Designing a minibinder against a Bacillaceae phosphoglycerate mutase family protein

The target was a phosphoglycerate mutase family protein from Bacillaceae: MKKLVLIRHCQAEGRHRDSPLTYHGINQAHRLAEFLEEKDYQIDKVFSSPYMRSLETIRPYSLKTGVKIVVDSRLSERILSSEPVEDWLDAIETSFEDLDYALPGGESSNDALNRVLELIEEIKQDEDDCETVAFVTHGNLLSILLRHFDHSYGFKQWRLLRKPDVFIIEYDQENCQLQHIW

The starting design was a 72-residue minibinder: QTEAERELEEQERMIDNIEEVANDEEHDELIELFRKRADKPVDERVRKARALLKVLNGEDTPGGEAGEELRQ

Backbone model:
């Protein structure tokens, strides 16, 4: 694997697993498909969160190109807490300051990162025919992964993420470069 | 784009980003209520977004003054 395209899903009706894209979100998904083709990344395989909004984000591109979508639960959004939180913004900011910070029933930033890094290593070992791979995922998980590749990404950058948003990681030996391309 | 429209866009982005990680039915209901009024004038939507963000950021409660603003 030489290139990893990271995609945050388009505008959705809500946060539940079965929430579809909005009408505007569907239009965004078609624009995303056009963008990915214009860039000519030649995506060999897509891995997607199992959530409806993630699958619907890449569906127009998959239908256009015939690229296979593999569902992988390790691309699901970070679980911040199983219980109500009084100040969600503070909890998210703390998660970028202390990567092991975890609320009851939730994941730390490191917990979420580690499950995505495991997927990346499996692809590098098992998908020898895939040069370019895309991940379709969610905002907090995406920001955690971006920070792993470029430490200048954090709380402020999470606040600025778009729906959709697209980044690319290019590997060269042991090195990589992250670019915001959307 | 007006200054109010730019502020609303930033507020909506913040609300969207918090919603993805929030696990609170009462907050979900307020977010849904805010989104149902997308056809209202921009100045009203800015005021509602400010109220919603106060609740999401722990500065007020869903039953407080900000919650009442959202229900109007």
């Amino acid at each position: 694997m030489k290139k990893l395209v990271l995609i945050r899903h388009c505008q959705a009706e809500g946060r539940h697993r079965d929430s579809p894209l909005t009408y505007h979100g569907i239009n965004q998904a078609h624009r995303l498909a056009e963008f990915l083709e214009e860039k000519d990344y030649q995506i060999d395989k897509v891995f997607s969160s199992p959530y409806m909004r993630s699958l619907e984000t890449i569906r127009p591109y998959s239908l256009k190109t015939g690229v296979k979508i593999v569902v992988d639960s390790r691309l699901s959004e970070r679980i911040l807490s199983s219980e109500p939180v009084e100040d969600w913004l503070d909890a998210i900011e703390t998660s970028f300051e202390d990567l092991d910070y975890a609320l009851p029933g939730g994941e730390s930033s490191n917990d979420a990162l580690n499950r995505v890094l495991e997927l990346i290593e499996e692809i590098k070992q098992d998908e020898d025919d895939c040069e370019t791979v895309a991940f379709v995922t969610h905002g907090n998980l995406l920001s955690i992964l971006l920070r792993h590749f470029d430490h200048s990404y954090g709380f402020k950058q999470w606040r600025l993420l778009r729906k959709p948003d697209v980044f690319i990681i290019e590997y060269d030996q042991e090195n990589c470069q992250l670019q915001h391309i959307w | 784009q007006t200054e109010a429209e730019r502020e609303l866009e930033e507020q909506e982005r913040m609300i969207d980003n918090i919603e993805e990680v929030a696990n609170d039915e009462e907050h979900d209901e307020l977010i849904e209520l805010f989104r149902k009024r997308a056809d209202k004038p921009v100045d009203e939507r800015v005021r509602k977004a400010r109220a919603l963000l106060k609740v999401l950021n722990g500065e007020d409660t869903p039953g407080g003054e900000a919650g009442e603003e959202l229900r109007q």

Nothing was measured in the lab; every structure and outcome came from a prediction model.

The first step, D16Q in helix 1 of the binder, was predicted to disfavor binding relative to the starting design. D16 had only grazed target R8 and K163, and the glutamine variant could not be placed reliably. Both target residues are positively charged, so the aspartate may have supplied an attraction that needed little direct contact. D16 was kept.

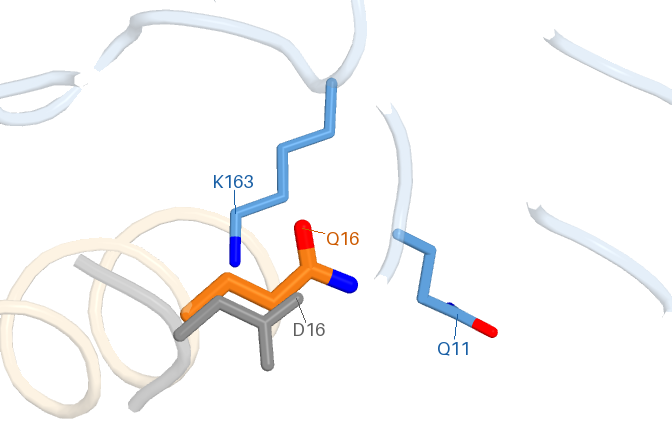
The D16Q replacement, with the old side chain in gray, the new one in orange, and target Q11 and K163 in blue. Throughout, dashed lines are the polar contacts of just the one model drawn; some don't hold up in repeat predictions, and the text doesn't count them.

The A22M variant, altered in the loop after helix 1, was predicted to bind more strongly than the starting design. Like the alanine, M22 rested against target W88 and hydrogen-bonded through its backbone to target R15. Elsewhere, binder I18 gained contact with target W158, while binder R13 lost contact with target L161. The longer nonpolar side chain may have covered the tryptophan better, though the contacts did not settle the reason. This became the best design so far.

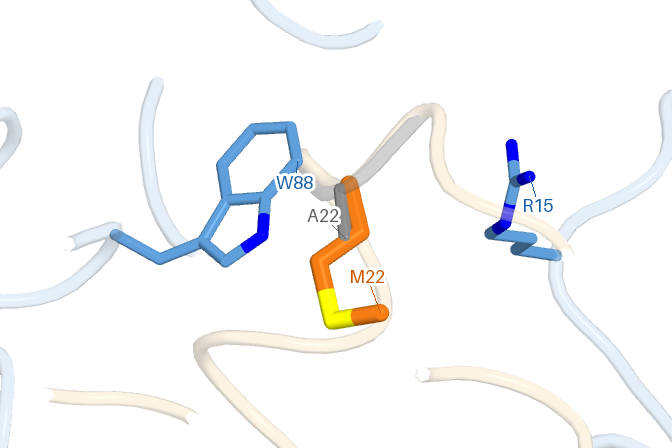
The A22M replacement beside target R15 and W88.

Against the best design so far, I18R in helix 1 lost heavily on predicted affinity. The isoleucine had nestled among target W88, L89 and W158, and with arginine no convincing complex emerged. A long, charged side chain was probably a poor match for this hydrophobic patch, and I18 stayed.

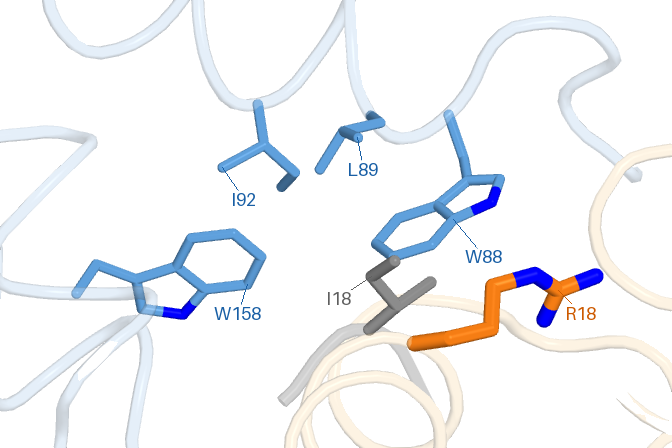
The I18R replacement with target W88, L89, I92 and W158.

Applied to the best design so far, N57R in helix 3 strongly disfavored modelled binding. The asparagine had leaned on target L89, whereas the variant's position on the target was uncertain. Arginine's length or positive charge may have been hard to accommodate there. The replacement was dropped.

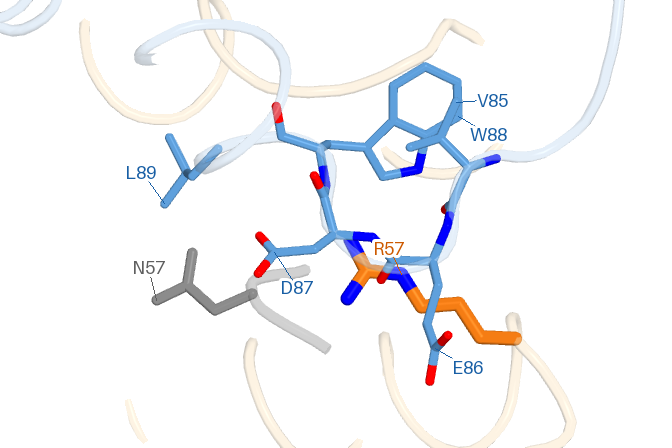
The N57R variant laid onto the earlier design's pose, with target V85, E86, D87, W88 and L89.

With M14E in helix 1, the binder was expected to bind more strongly than the best design so far. Methionine had touched target L89 and R159; glutamate lay against target R159 and L160 and formed a salt bridge with R159. The binder also shifted. Its R13 traded side-chain packing on target L160 for R162, and its I18 left target W88. Binder N17 moved its packing from target W158 to R159 and gained a hydrogen bond to the backbone of target L161. The new charge pair plausibly drove the gain, although the rearrangement may have contributed. M14E was carried forward with A22M.

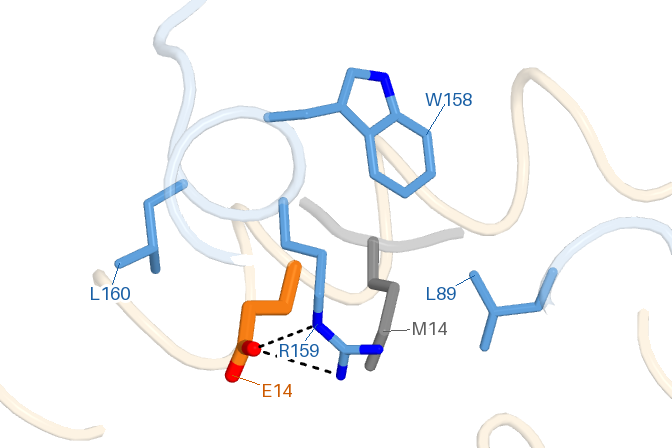
The M14E replacement with target L89, W158, R159 and L160.

The N17W variant, also in helix 1, lost to the best design so far by a wide margin in computed affinity. N17 had hydrogen-bonded to target R8 and to the backbone of target W158, R159 and L161, while resting against R159. The variant had no dependable binding arrangement. A small amide can both donate and accept hydrogen bonds, and a bulky indole probably could neither fit the space nor rebuild that network. N17 was retained.

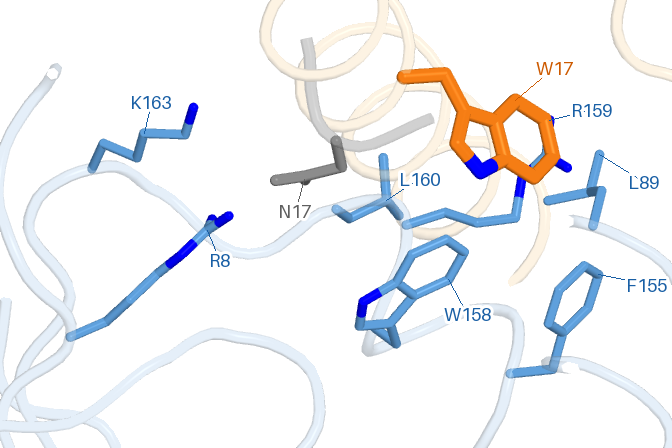
The N17W variant overlaid on the earlier design's pose, with target residues including R8, W158, R159 and L160.

Introducing N57K into helix 3 of the best design so far was predicted to disfavor binding sharply. By this point binder N57 was hydrogen-bonded to target R159, and the lysine variant could not be positioned with confidence. Lysine would bring a positive charge toward that arginine, so repulsion was a reasonable explanation, consistent with N57R. The replacement was set aside.

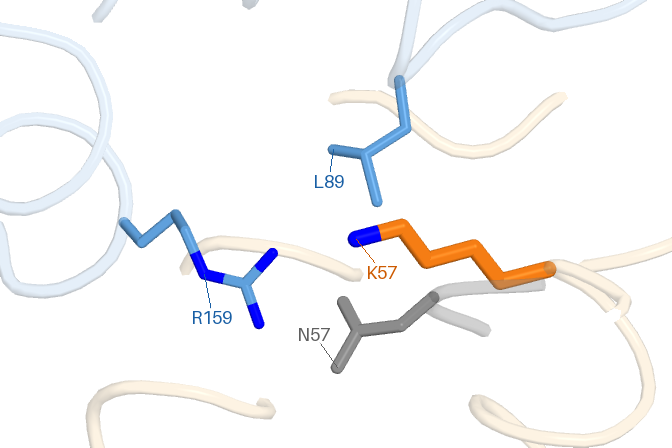
The N57K variant laid onto the earlier design's pose, beside target L89 and R159.

The V21Y variant, changed at the end of helix 1, was modelled as binding far less strongly than the best design so far. Valine had fitted against target I92 and W158, but tyrosine left the complex poorly defined. This hydrophobic spot seemed to lack room for a large ring with a polar tip, and V21 stayed.

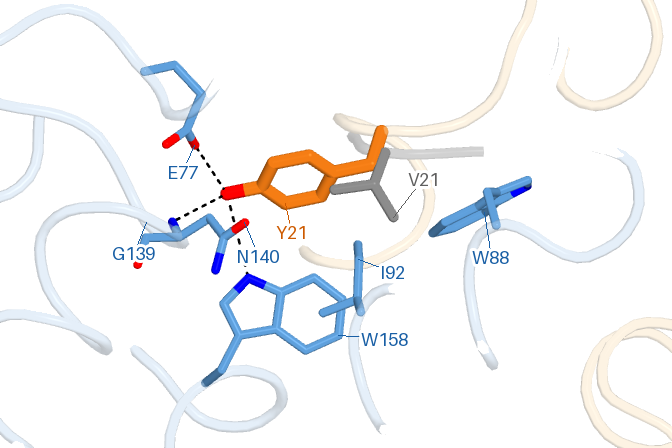
The V21Y replacement with target E77, W88, I92, G139, N140 and W158.

Against the best design so far, N23Y in the loop after helix 1 lost badly on predicted affinity. Asparagine had touched target W88, and tyrosine kept that contact while also reaching target R15. Packing against target L160 passed from binder E14 to binder R13. These changes did not explain so large a loss, a reminder that an added contact need not be a favorable one. N23 was kept.

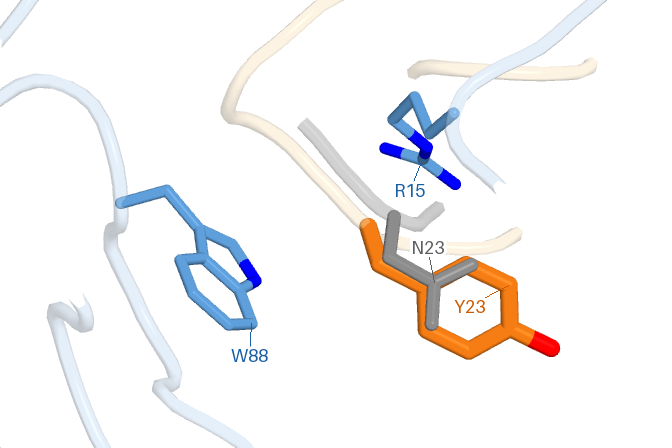
The N23Y replacement beside target R15 and W88.

Applied to the best design so far, N57L in helix 3 favored predicted binding. Leucine gave up the hydrogen bond to target R159 and instead packed against target F155 and R159. Binder R13 gained packing with target L160 and L161, as did binder I18 with target R159. Hydrogen bonds were lost from binder N17 to the target W158 backbone, from the binder E19 backbone to target R15, and from binder E20 to target H9. Nonpolar packing apparently outweighed these losses. Unlike arginine or lysine, leucine could lie along an aromatic ring and an arginine's carbon chain without adding charge. N57L joined A22M and M14E.

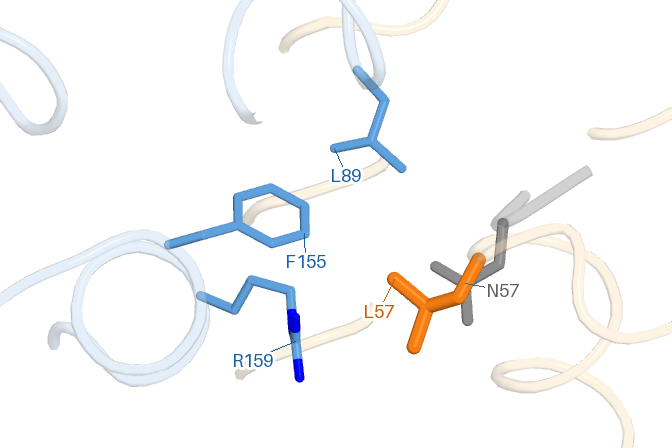
The N57L replacement with target L89, F155 and R159.

The E14D variant in helix 1 was computed to bind much less strongly than the best design so far. Aspartate preserved the salt bridge to target R159 but no longer packed against R159 or L160. The binder shifted, regaining contacts from its N17 to target W158 and from its E20 to target H9, while its E10, I18 and V21 lost packing on target L160, R159 and L89, respectively. Charge alone seemed insufficient: glutamate's extra methylene probably let it pair and pack at once. E14 remained.

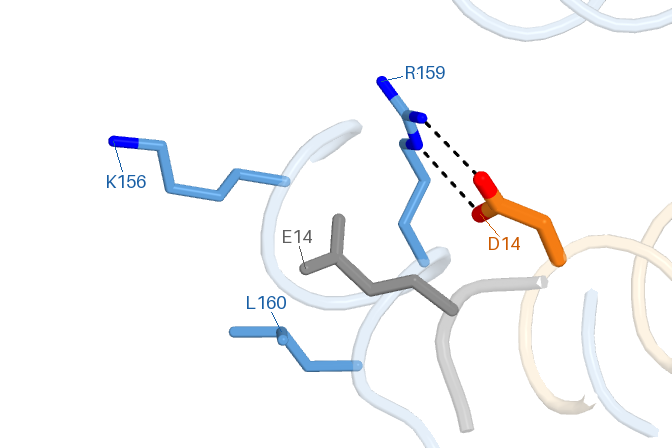
The E14D replacement with target K156, R159 and L160.

On expected affinity, I18D in helix 1 fell far behind the best design so far. Isoleucine had sat against target L89 and R159, and the aspartate variant yielded no trustworthy placement. Even with an arginine nearby, an acid did not substitute. Together with I18R, this suggested that the position needed nonpolar surface and tolerated neither charge, and I18 was kept.

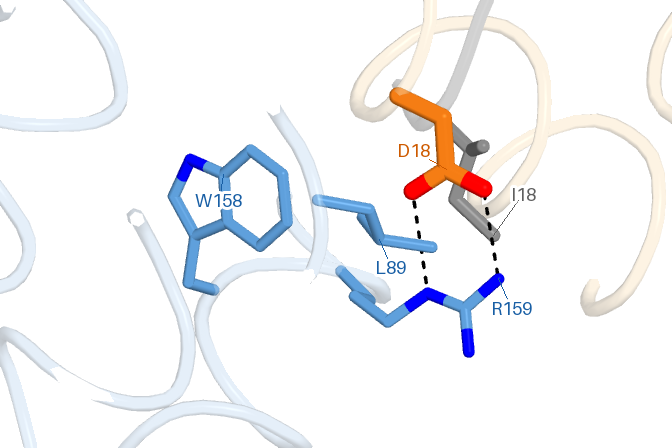
The I18D replacement with target L89, W158 and R159.

Made in helix 1 of the best design so far, E20K strongly disfavored binding in the prediction. Glutamate had formed salt bridges with target R8 and K163, and after the charge reversal the model found no clear way to seat the binder. Lysine presumably turned attraction into repulsion. The replacement was discarded.

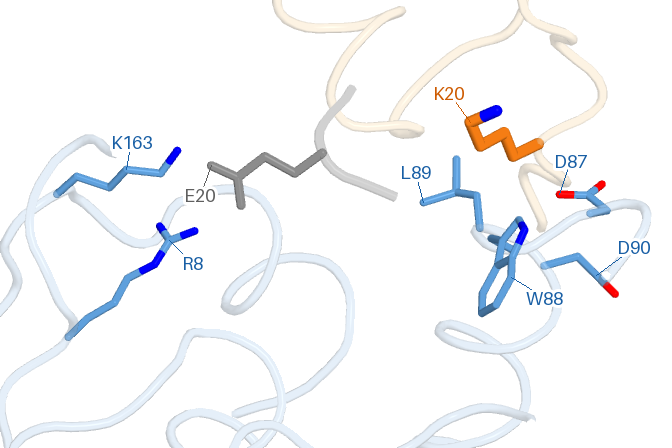
The E20K variant overlaid on the earlier design's pose, with target R8, D87, W88, L89, D90 and K163.

The R13S variant in helix 1 was predicted to bind less strongly than the best design so far. Arginine had hydrogen-bonded to the backbone of target L160 and stretched along target L160, L161 and R162, despite the like charge of R162. Serine offered only a hydrogen bond to the backbone of target L161. Binder N17 regained its bond to the target W158 backbone, but binder E10 and L57 lost contact with target L160 and F155, respectively. The long side chain's packing seemed worth more than relief from repulsion, and R13 stayed.

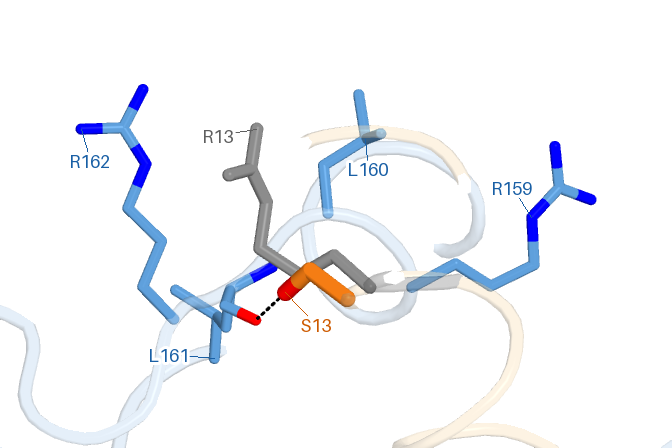
The R13S replacement with target R159, L160, L161 and R162.

Against the best design so far, E14I in helix 1 lost by a large margin on modelled affinity. Isoleucine still touched target R159 and L160 but could not form the salt bridge. Binder I18 also lost contact with target R159, and binder V21 with target W88 and L89. Read alongside methionine and aspartate, this suggested that the position needed both negative charge and reach. E14 was retained.

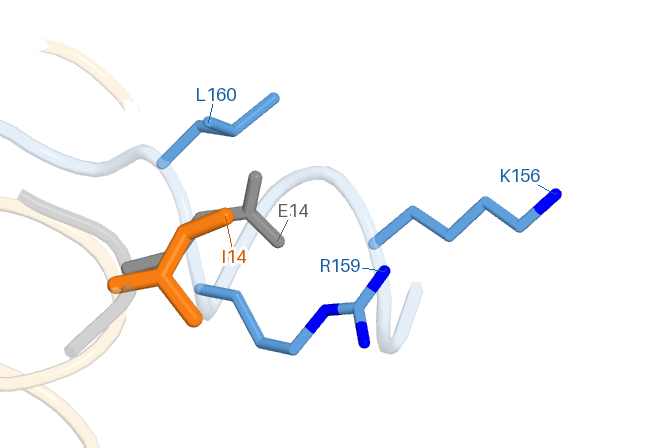
The E14I replacement with target K156, R159 and L160.

The best design overall carried M14E, A22M and N57L, had a confidently modelled interface, and was predicted to bind far better than the start: QTEAERELEEQEREIDNIEEVMNDEEHDELIELFRKRADKPVDERVRKARALLKVLLGEDTPGGEAGEELRQ

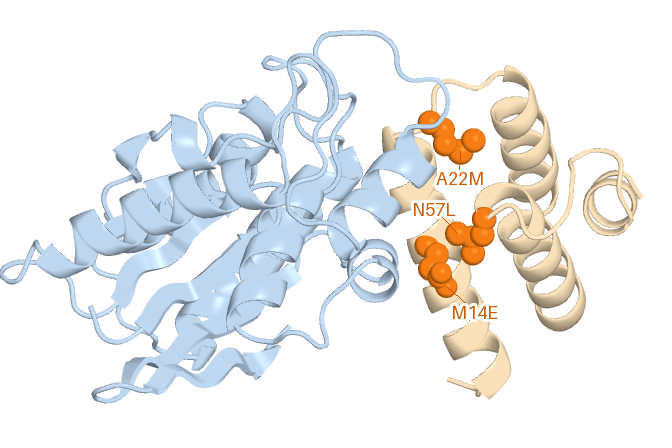
The whole final complex, with the target in pale blue, the binder in pale orange, and the side chains changed by M14E, A22M and N57L as orange spheres.

The predictions favored a binder whose first helix carried most of the interface and matched the target's basic residues with acids. Binder E14 paired with target R159, E20 paired with target R8 and K163, and D16 was preferred to a neutral glutamine. Among these, the small amide of binder N17 bonded to target R8 and the target backbone, while the long side chain of binder R13 lay along target L160 to R162.

For the target's hydrophobic surface of W88, L89, I92, F155 and W158, the predictions favored aliphatic side chains on the binder: isoleucine at 18, valine at 21 and leucine at 57. Methionine was preferred to alanine at 22, although it was not among the final contacts. They argued against positive charge at binder positions 20 and 57, either charge at 18, large aromatic rings at 17, 21 and 23, a short side chain at 13, and giving up either length or charge at 14.